Designing a minibinder for a Halococcus ParB/Sulfiredoxin domain-containing protein

One helical aspartate stands out on the target, a ParB/Sulfiredoxin domain-containing protein from Halococcus. Its side chain pairs with arginines of the starting 94-residue minibinder, while its backbone hydrogen-bonds to a binder strand. All structures and outcomes here are model predictions, untested by experiment.

Target sequence: MLFNDRIKDDETVESISREEMLRHWLEKEVHENDGDDLAVDAIEDEDRLLDELIDRKPIAESIFADSDLRWHHLDLQEDELEALHTIKGESGEDWRAITEENTIASIADHIHEADDLAELDTPKDLEQVVDFASKFPDDIEMEELIAVEETDEDAYLADGNHRAVAIALHRRDGGDYPEQEAYVGASADQLGS

Starting binder: RIWRYLFYMNEGRRFEQLLDYLEDYGLKSVEATLYYYPEDGDDELKSEDVYLDWYIDKDGALVLSVETEHRLKRVDVYYLDGGEERKLQFNNNN

Co-folded model of the target and the binder:
Amino acid sequence: MLFNDRIKDDETVESISREEMLRHWLEKEVHENDGDDLAVDAIEDEDRLLDELIDRKPIAESIFADSDLRWHHLDLQEDELEALHTIKGESGEDWRAITEENTIASIADHIHEADDLAELDTPKDLEQVVDFASKFPDDIEMEELIAVEETDEDAYLADGNHRAVAIALHRRDGGDYPEQEAYVGASADQLGS
Amino acid sequence: RIWRYLFYMNEGRRFEQLLDYLEDYGLKSVEATLYYYPEDGDDELKSEDVYLDWYIDKDGALVLSVETEHRLKRVDVYYLDGGEERKLQFNNNN
């Protein structure tokens, strides 16, 4: 389990409530979508927050509806970022087209080793990923990544896959690992008591 | 280059609503807006209204598809649920 010991042992890891996580993620989505005028702070009903988030990020239905996740805010270590899988489901198919292993590390390896990016045959804009990697950290906003680790499943990025791949590629090009924060949802039974 | 994008749904309330809408109205396609950045280095997000093709795949998933020359950032899909307008977003996840 990727995050279990960090969450238990690292005093800098901060717990956040389900409602706080929903508000944060929804606010992020609204800010990122030009013309989205939703007043998130006016929504008092947690179920309404989830409905609005699902309209913007369908993966949120599976993350919040059937899971007993506990949410945390932490500084993401390089080895943790490298070990994360890409987003689950069909949203991640374009990443898995690059490699079925689909860890951030494996995707960055394939990009770094390719003689011609077009050979990777994905609709993802890999030239943009390479461009982002060359500009780190000065020209890229370092908003939080969102990761999920459910019981007996691989940890994955629910949001921020493009930037995670760019960071991993930046490292392979000889750059420094930037400070990268994340929200991590981990299953309660993994954490123990 | 022409890209083919596939967006899948296989369970959940939004899947049921959208599939019911498509089947009840006998629709062969669904209204959508594509959002993209132009290739020529313009950083301004552009949009284009289109219709997505849809079908049910062998595993029972609803598949929405479009071919475009653009590298998509987001697709907004529009439907009715009980006469109310709904919007569902598919992001090319960052």
């Amino acid at each position: 389990m990727l995050f279990n010991d960090r969450i238990k042992d690292d005093e800098t890891v901060e717990s956040i409530s389900r409602e706080e996580m929903l508000r944060h993620w929804l606010e992020k989505e609204v800010h990122e979508n030009d013309g989205d005028d939703l007043a998130v702070d006016a929504i008092e009903d947690e179920d309404r927050l989830l409905d609005e988030l699902i309209d913007r990020k369908p993966i949120a239905e599976s993350i919040f509806a059937d899971s007993d996740l506990r949410w945390h805010h932490l500084d993401l270590q390089e080895d943790e970022l490298e070990a994360l899988h890409t987003i689950k489901g069909e949203s991640g198919e374009d990443w898995r087209a690059i490699t079925e292993e689909n860890t951030i590390a494996s995707i960055a390896d394939h990009i770094h080793e390719a003689d011609d990016l077009a050979e990777l045959d994905t609709p993802k804009d890999l030239e943009q990923v390479v461009d982002f990697a060359s500009k780190f950290p000065d020209d890229i906003e370092m908003e939080e990544l969102i990761a999920v680790e459910e019981t007996d499943e691989d940890a994955y990025l629910a949001d921020g896959n493009h930037r995670a791949v760019a960071i991993a590629l930046h490292r392979r090009d000889g750059g420094d690992y930037p400070e990268q924060e994340a929200y991590v949802g981990a299953s309660a039974d993994q954490l123990g008591s | 280059r022409i890209w083919r994008y596939l967006f899948y749904m296989n369970e959940g309330r939004r899947f049921e609503q959208l599939l019911d809408y498509l089947e009840d109205y006998g629709l062969k396609s669904v209204e959508a807006t594509l959002y993209y950045y132009p290739e020529d280095g313009d950083d301004e997000l552009k949009s284009e209204d289109v219709y997505l093709d849809w079908y049910i795949d062998k595993d029972g998933a609803l598949v929405l598809s479009v071919e475009t020359e653009h590298r998509l950032k987001r697709v907004d899909v529009y439907y009715l649920d009980g006469g109310e307008e709904r919007k569902l977003q598919f992001n090319n996840n960052n």

That aspartate is D55. At the start, binder R13, R14 and R86 form salt bridges with the target's D51/D55 patch, while binder W3, Y5 and R71 meet the target loop from T122 to D125. Each mutant alters the binder and is compared with the parent sequence, meaning the best design so far.

1. What does N10D do? Result: It is predicted to impair binding severely. Binder N10 lies in a loop that grazes target E90, and the mutant has no reliable placement on the target. Repulsion between the new aspartate and that glutamate is a plausible cause.

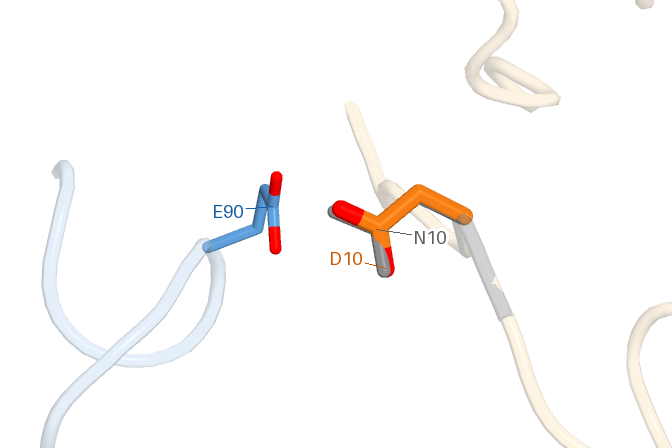
N10D near target E90, overlaid on the parent pose, with the old side chain gray, the new one orange and the target blue. Dashes in these pictures mark polar contacts in a single prediction; the text counts only contacts that most of the models share.

2. How does G12H fare? Result: Binding is predicted to weaken. The binder's loop glycine sits at the edge of contact with target E61, and with histidine the complex becomes uncertain. The ring may be too bulky for this space.

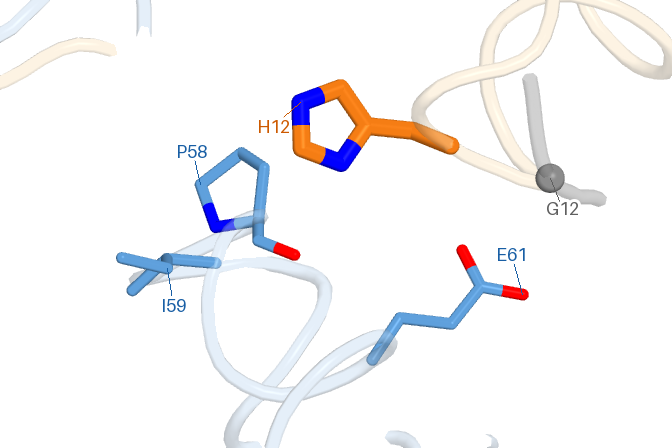
G12H with target P58, I59 and E61.

3. What follows from Q17E, G26N and G83D together? Result: Predicted binding is essentially unchanged, and the parent sequence stays. Binder position 17 is helical, while 26 and 83 are in loops. None makes lasting contact with the target before or after, which probably explains the tolerance.

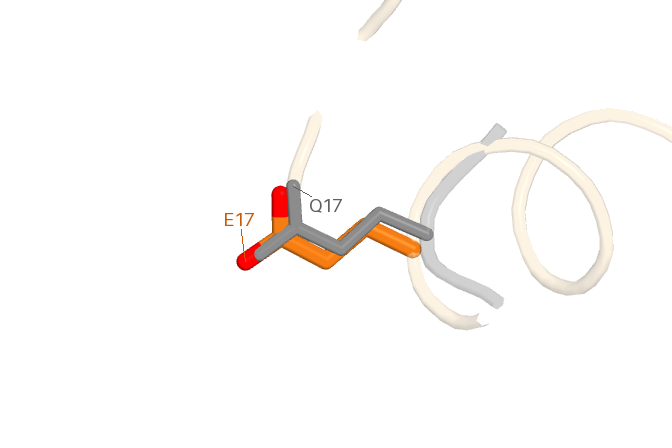
Q17E, with no target residue near enough to draw.

4. Does R71H change anything? Result: The mutation is predicted to leave binding about the same and is not kept. From its binder loop, R71 hydrogen-bonds to the backbone of target P123 and K124 and forms a salt bridge with D125. Histidine keeps the P123 bond and rests against the same stretch, suggesting that the salt bridge is dispensable.

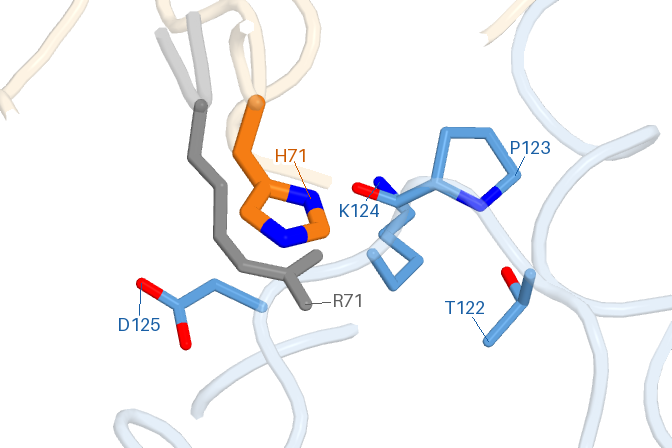
R71H beside target T122, P123, K124 and D125.

5. What is the effect of N91E? Result: It is predicted to weaken binding greatly. N91, on the binder's sixth strand, only brushes target E29, R56 and K57, and the mutant cannot be placed with confidence. Glutamate's length may position its charge badly among these mixed charges, although such faint contacts do not settle the matter.

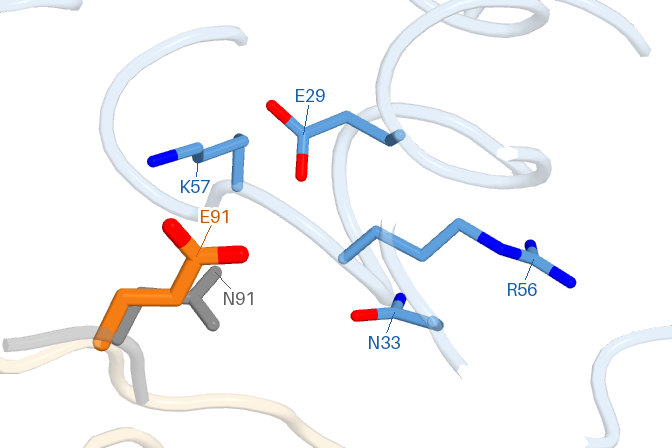
N91E overlaid on the parent pose, with target E29, N33, R56 and K57.

6. How does a mutant with Y8M, R14S and L88F compare? Result: These mutations are predicted to impair binding sharply, leaving no dependable complex. In the parent sequence, strand residues Y8 and L88 lean on target E90 and D55, respectively. Helical binder R14 forms salt bridges with target D51 and D55 and lies against I54. Serine cannot replace that charge pairing, making R14S a likely contributor, but its effect is not isolated.

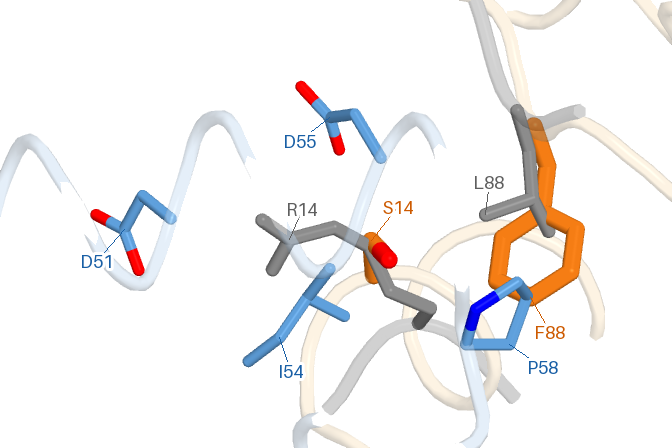
R14S and L88F overlaid on the parent pose, with target D51, I54, D55 and P58.

7. What about Y8K, Q89I and N94R? Result: Little change in binding is predicted, and none is carried forward. Binder K8 still touches target E90 and adds a salt bridge to E93, while the previously loose binder terminus pairs with target E32 through R94. Binder I89 loses glutamine's hydrogen bond to target N33 but keeps the backbone bond to D55. The binder also shifts, and its N91 now bonds to target N33. New salt bridges need not bring a net gain.

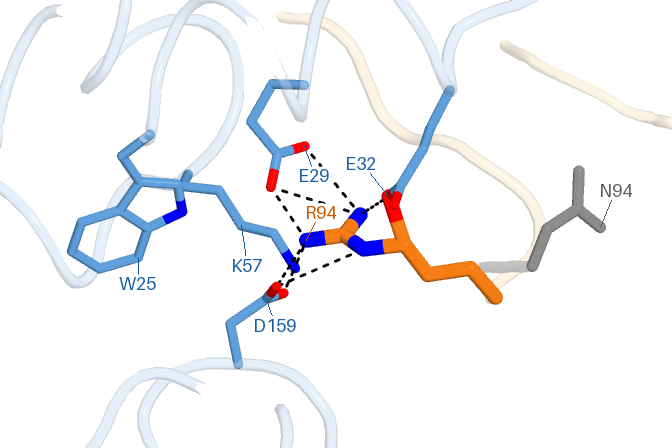
N94R with target W25, E29, E32, K57 and D159, the old binder overlaid on the new pose.

8. What happens with L6K, V66L and N91D? Result: The combination is predicted to improve binding and becomes the parent sequence. Binder strand positions 6 and 66 have no sustained target contact in either form. D91 turns a marginal contact into a salt bridge with target K57, despite the nearby negative charge of target E29. In the binder's tail, N93 gains a backbone hydrogen bond to target H162, and N94 settles against target I87. Aspartate may place its charge better than the longer glutamate did, though the other mutations could contribute.

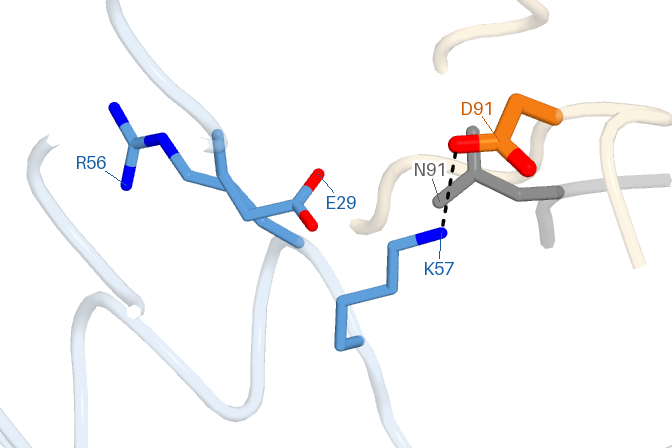
N91D with target E29, R56 and K57.

9. How do N10P, R14Y and Q89R affect the design? Result: Binding is predicted to weaken drastically, and no convincing arrangement emerges. Tyrosine removes the charge that binder R14 offers target D51 and D55. Proline may distort the binder loop near target E90, and arginine may not reproduce binder Q89's hydrogen bond to target N33. Their shares of the loss cannot be separated.

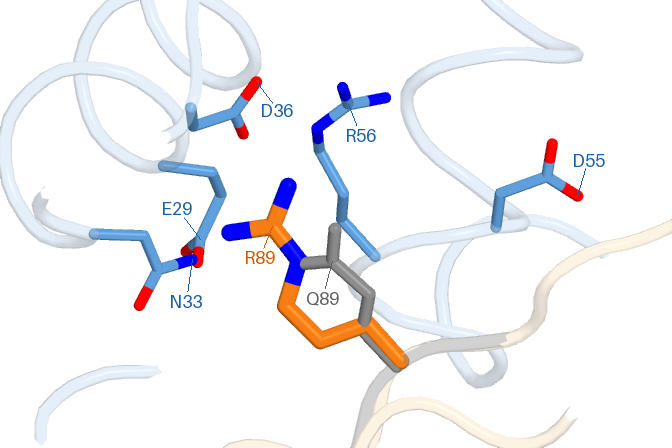
Q89R overlaid on the parent pose, with target E29, N33, D36, D55 and R56.

10. What comes of N10Y, A61S and G83D? Result: Together they are predicted to strengthen binding, and all three enter the parent sequence. Where binder N10 only grazed target E90, Y10 hydrogen-bonds to its backbone. Binder strand position 61 loses a faint contact with that glutamate, and 83 remains unengaged. Elsewhere, binder R71 trades its salt bridge with target D125 for bonds to the backbone of P123 and K124, and binder Q89 loses its bond to target N33. Tyrosine's uncharged reach is a plausible explanation, but it is not tested alone.

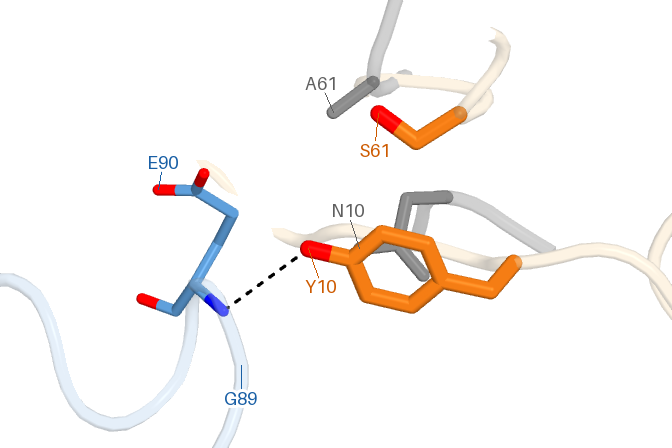
N10Y and A61S with target G89 and E90.

11. Where do Y8L, D91A and N92G lead? Result: This mutant is predicted to impair binding heavily, and its position on the target is unresolved. Alanine cannot keep binder D91's salt bridge to target K57, and leucine replaces the ring resting on target E90. Binder N92 hydrogen-bonds to the backbone of target P123 in the parent sequence, so glycine may loosen the tail. Any of these could matter.

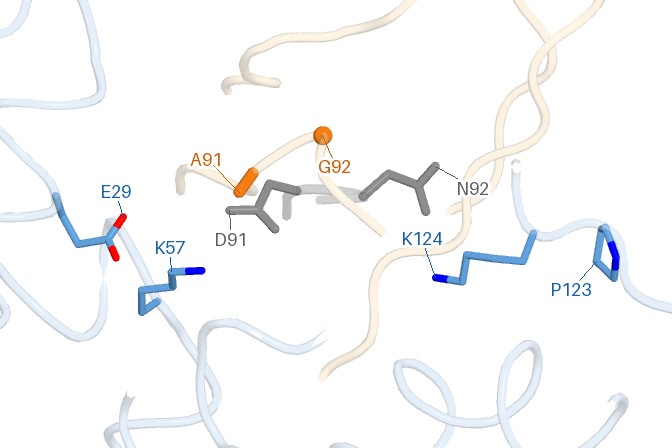
D91A and N92G with target E29, K57, P123 and K124.

12. What does F90Y bring? Result: Predicted binding holds level, so F90 stays. Either ring on the binder's sixth strand lies against target P58, and the hydroxyl appears to add little. Binder Y8 gains contact with target G89 and E93, and binder Y10 with target I59, while binder R71 stops resting on target D125.

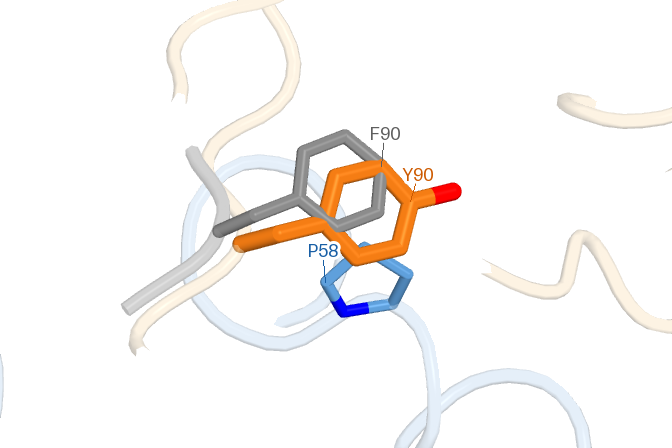
F90Y beside target P58.

13. How does R74K compare? Result: It is predicted to make no real difference to binding and is not adopted. From the binder's fifth strand, both side chains hydrogen-bond to target N33, so either long, positive donor seems adequate.

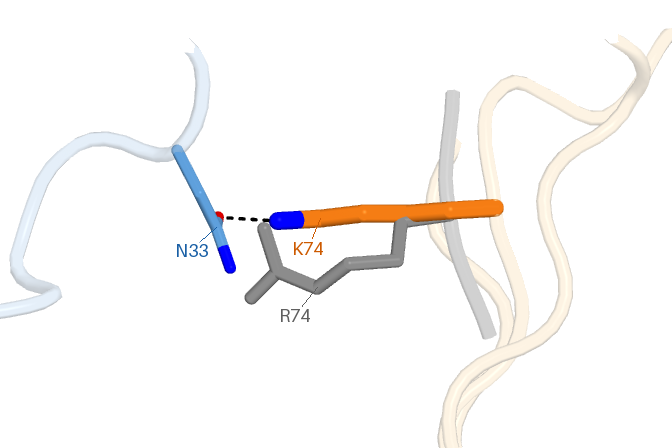
R74K beside target N33.

14. What is the outcome of R14Y, R86Q and L88Y? Result: The set is predicted to weaken binding severely, with no trustworthy bound structure. Binder R14 and R86 both lose the charge that pairs with the target's D51/D55 patch, and a larger ring replaces binder L88 against target D55. Every mutant lacking R14 fares badly, which suggests that it matters, although it is never changed alone.

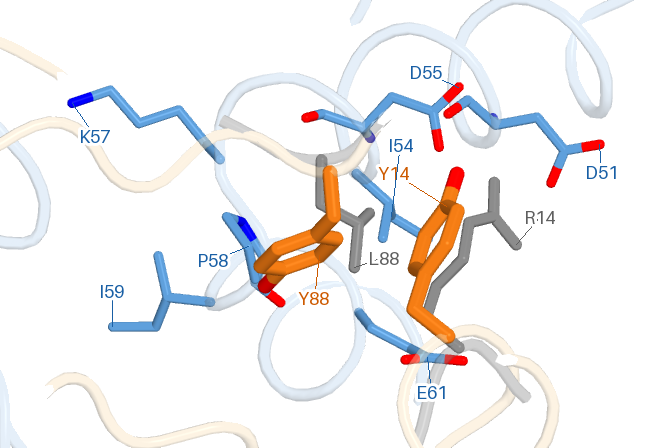
R14Y and L88Y overlaid on the parent pose, with target residues including D51, I54, D55 and P58.

15. What does G12S do? Result: It is predicted to improve binding greatly and is kept. Glycine scarcely reached target E61, whereas serine nestles against it and forms a hydrogen bond. Nearby, binder F7 gains contact with target S91, and binder Y8 exchanges its packing against target E90 for a backbone-to-backbone bond with it and contact with G89. A small hydroxyl donor apparently fits where histidine does not.

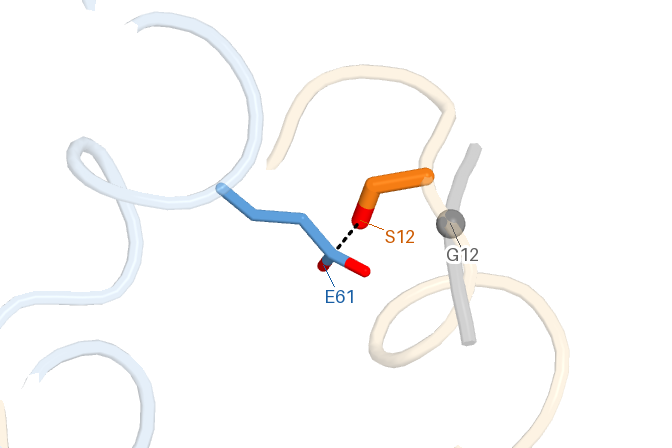
G12S beside target E61.

The best design overall carries L6K, N10Y, G12S, A61S, V66L, G83D and N91D. Its interface is modelled with confidence, and it is predicted to bind far better than the starting binder.

Final binder: RIWRYKFYMYESRRFEQLLDYLEDYGLKSVEATLYYYPEDGDDELKSEDVYLDWYIDKDGSLVLSLETEHRLKRVDVYYLDGDEERKLQFDNNN

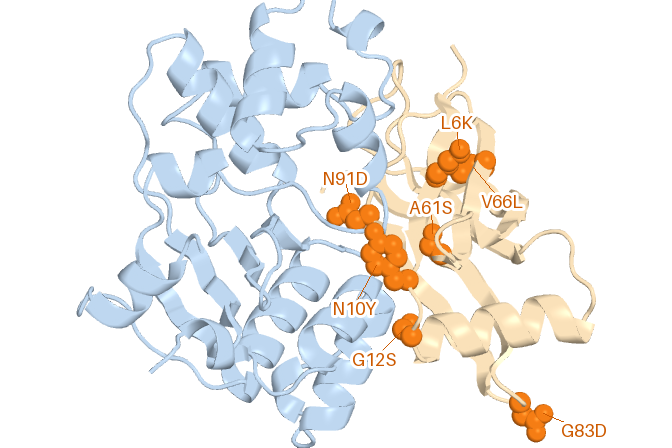
The final complex, with the target pale blue, the binder pale orange and side chains that differ from the start as orange spheres.

The predictions favor positive side chains at binder positions 13, 14 and 86, facing target D51 and D55, and a small hydrogen-bond donor at 12, facing target E61. Serine there is the only gain traced to a single mutation. Combined mutants also support tyrosine at 10, beside the target's K88 to E90 loop, and aspartate at 91, paired with target K57.

In the final model, binder aromatics W3 and Y5 cover target P123, F7 and Y8 line the loop around target E90, and F90 meets target P58, while binder Q89 bonds backbone to backbone with target D55. The binder tolerates histidine at 71, lysine at 74 and tyrosine at 90. The predictions disfavor aspartate at 10, a bulky histidine at 12, glutamate at 91, and combinations that remove R14 or strip the polar side chains from 91 and 92.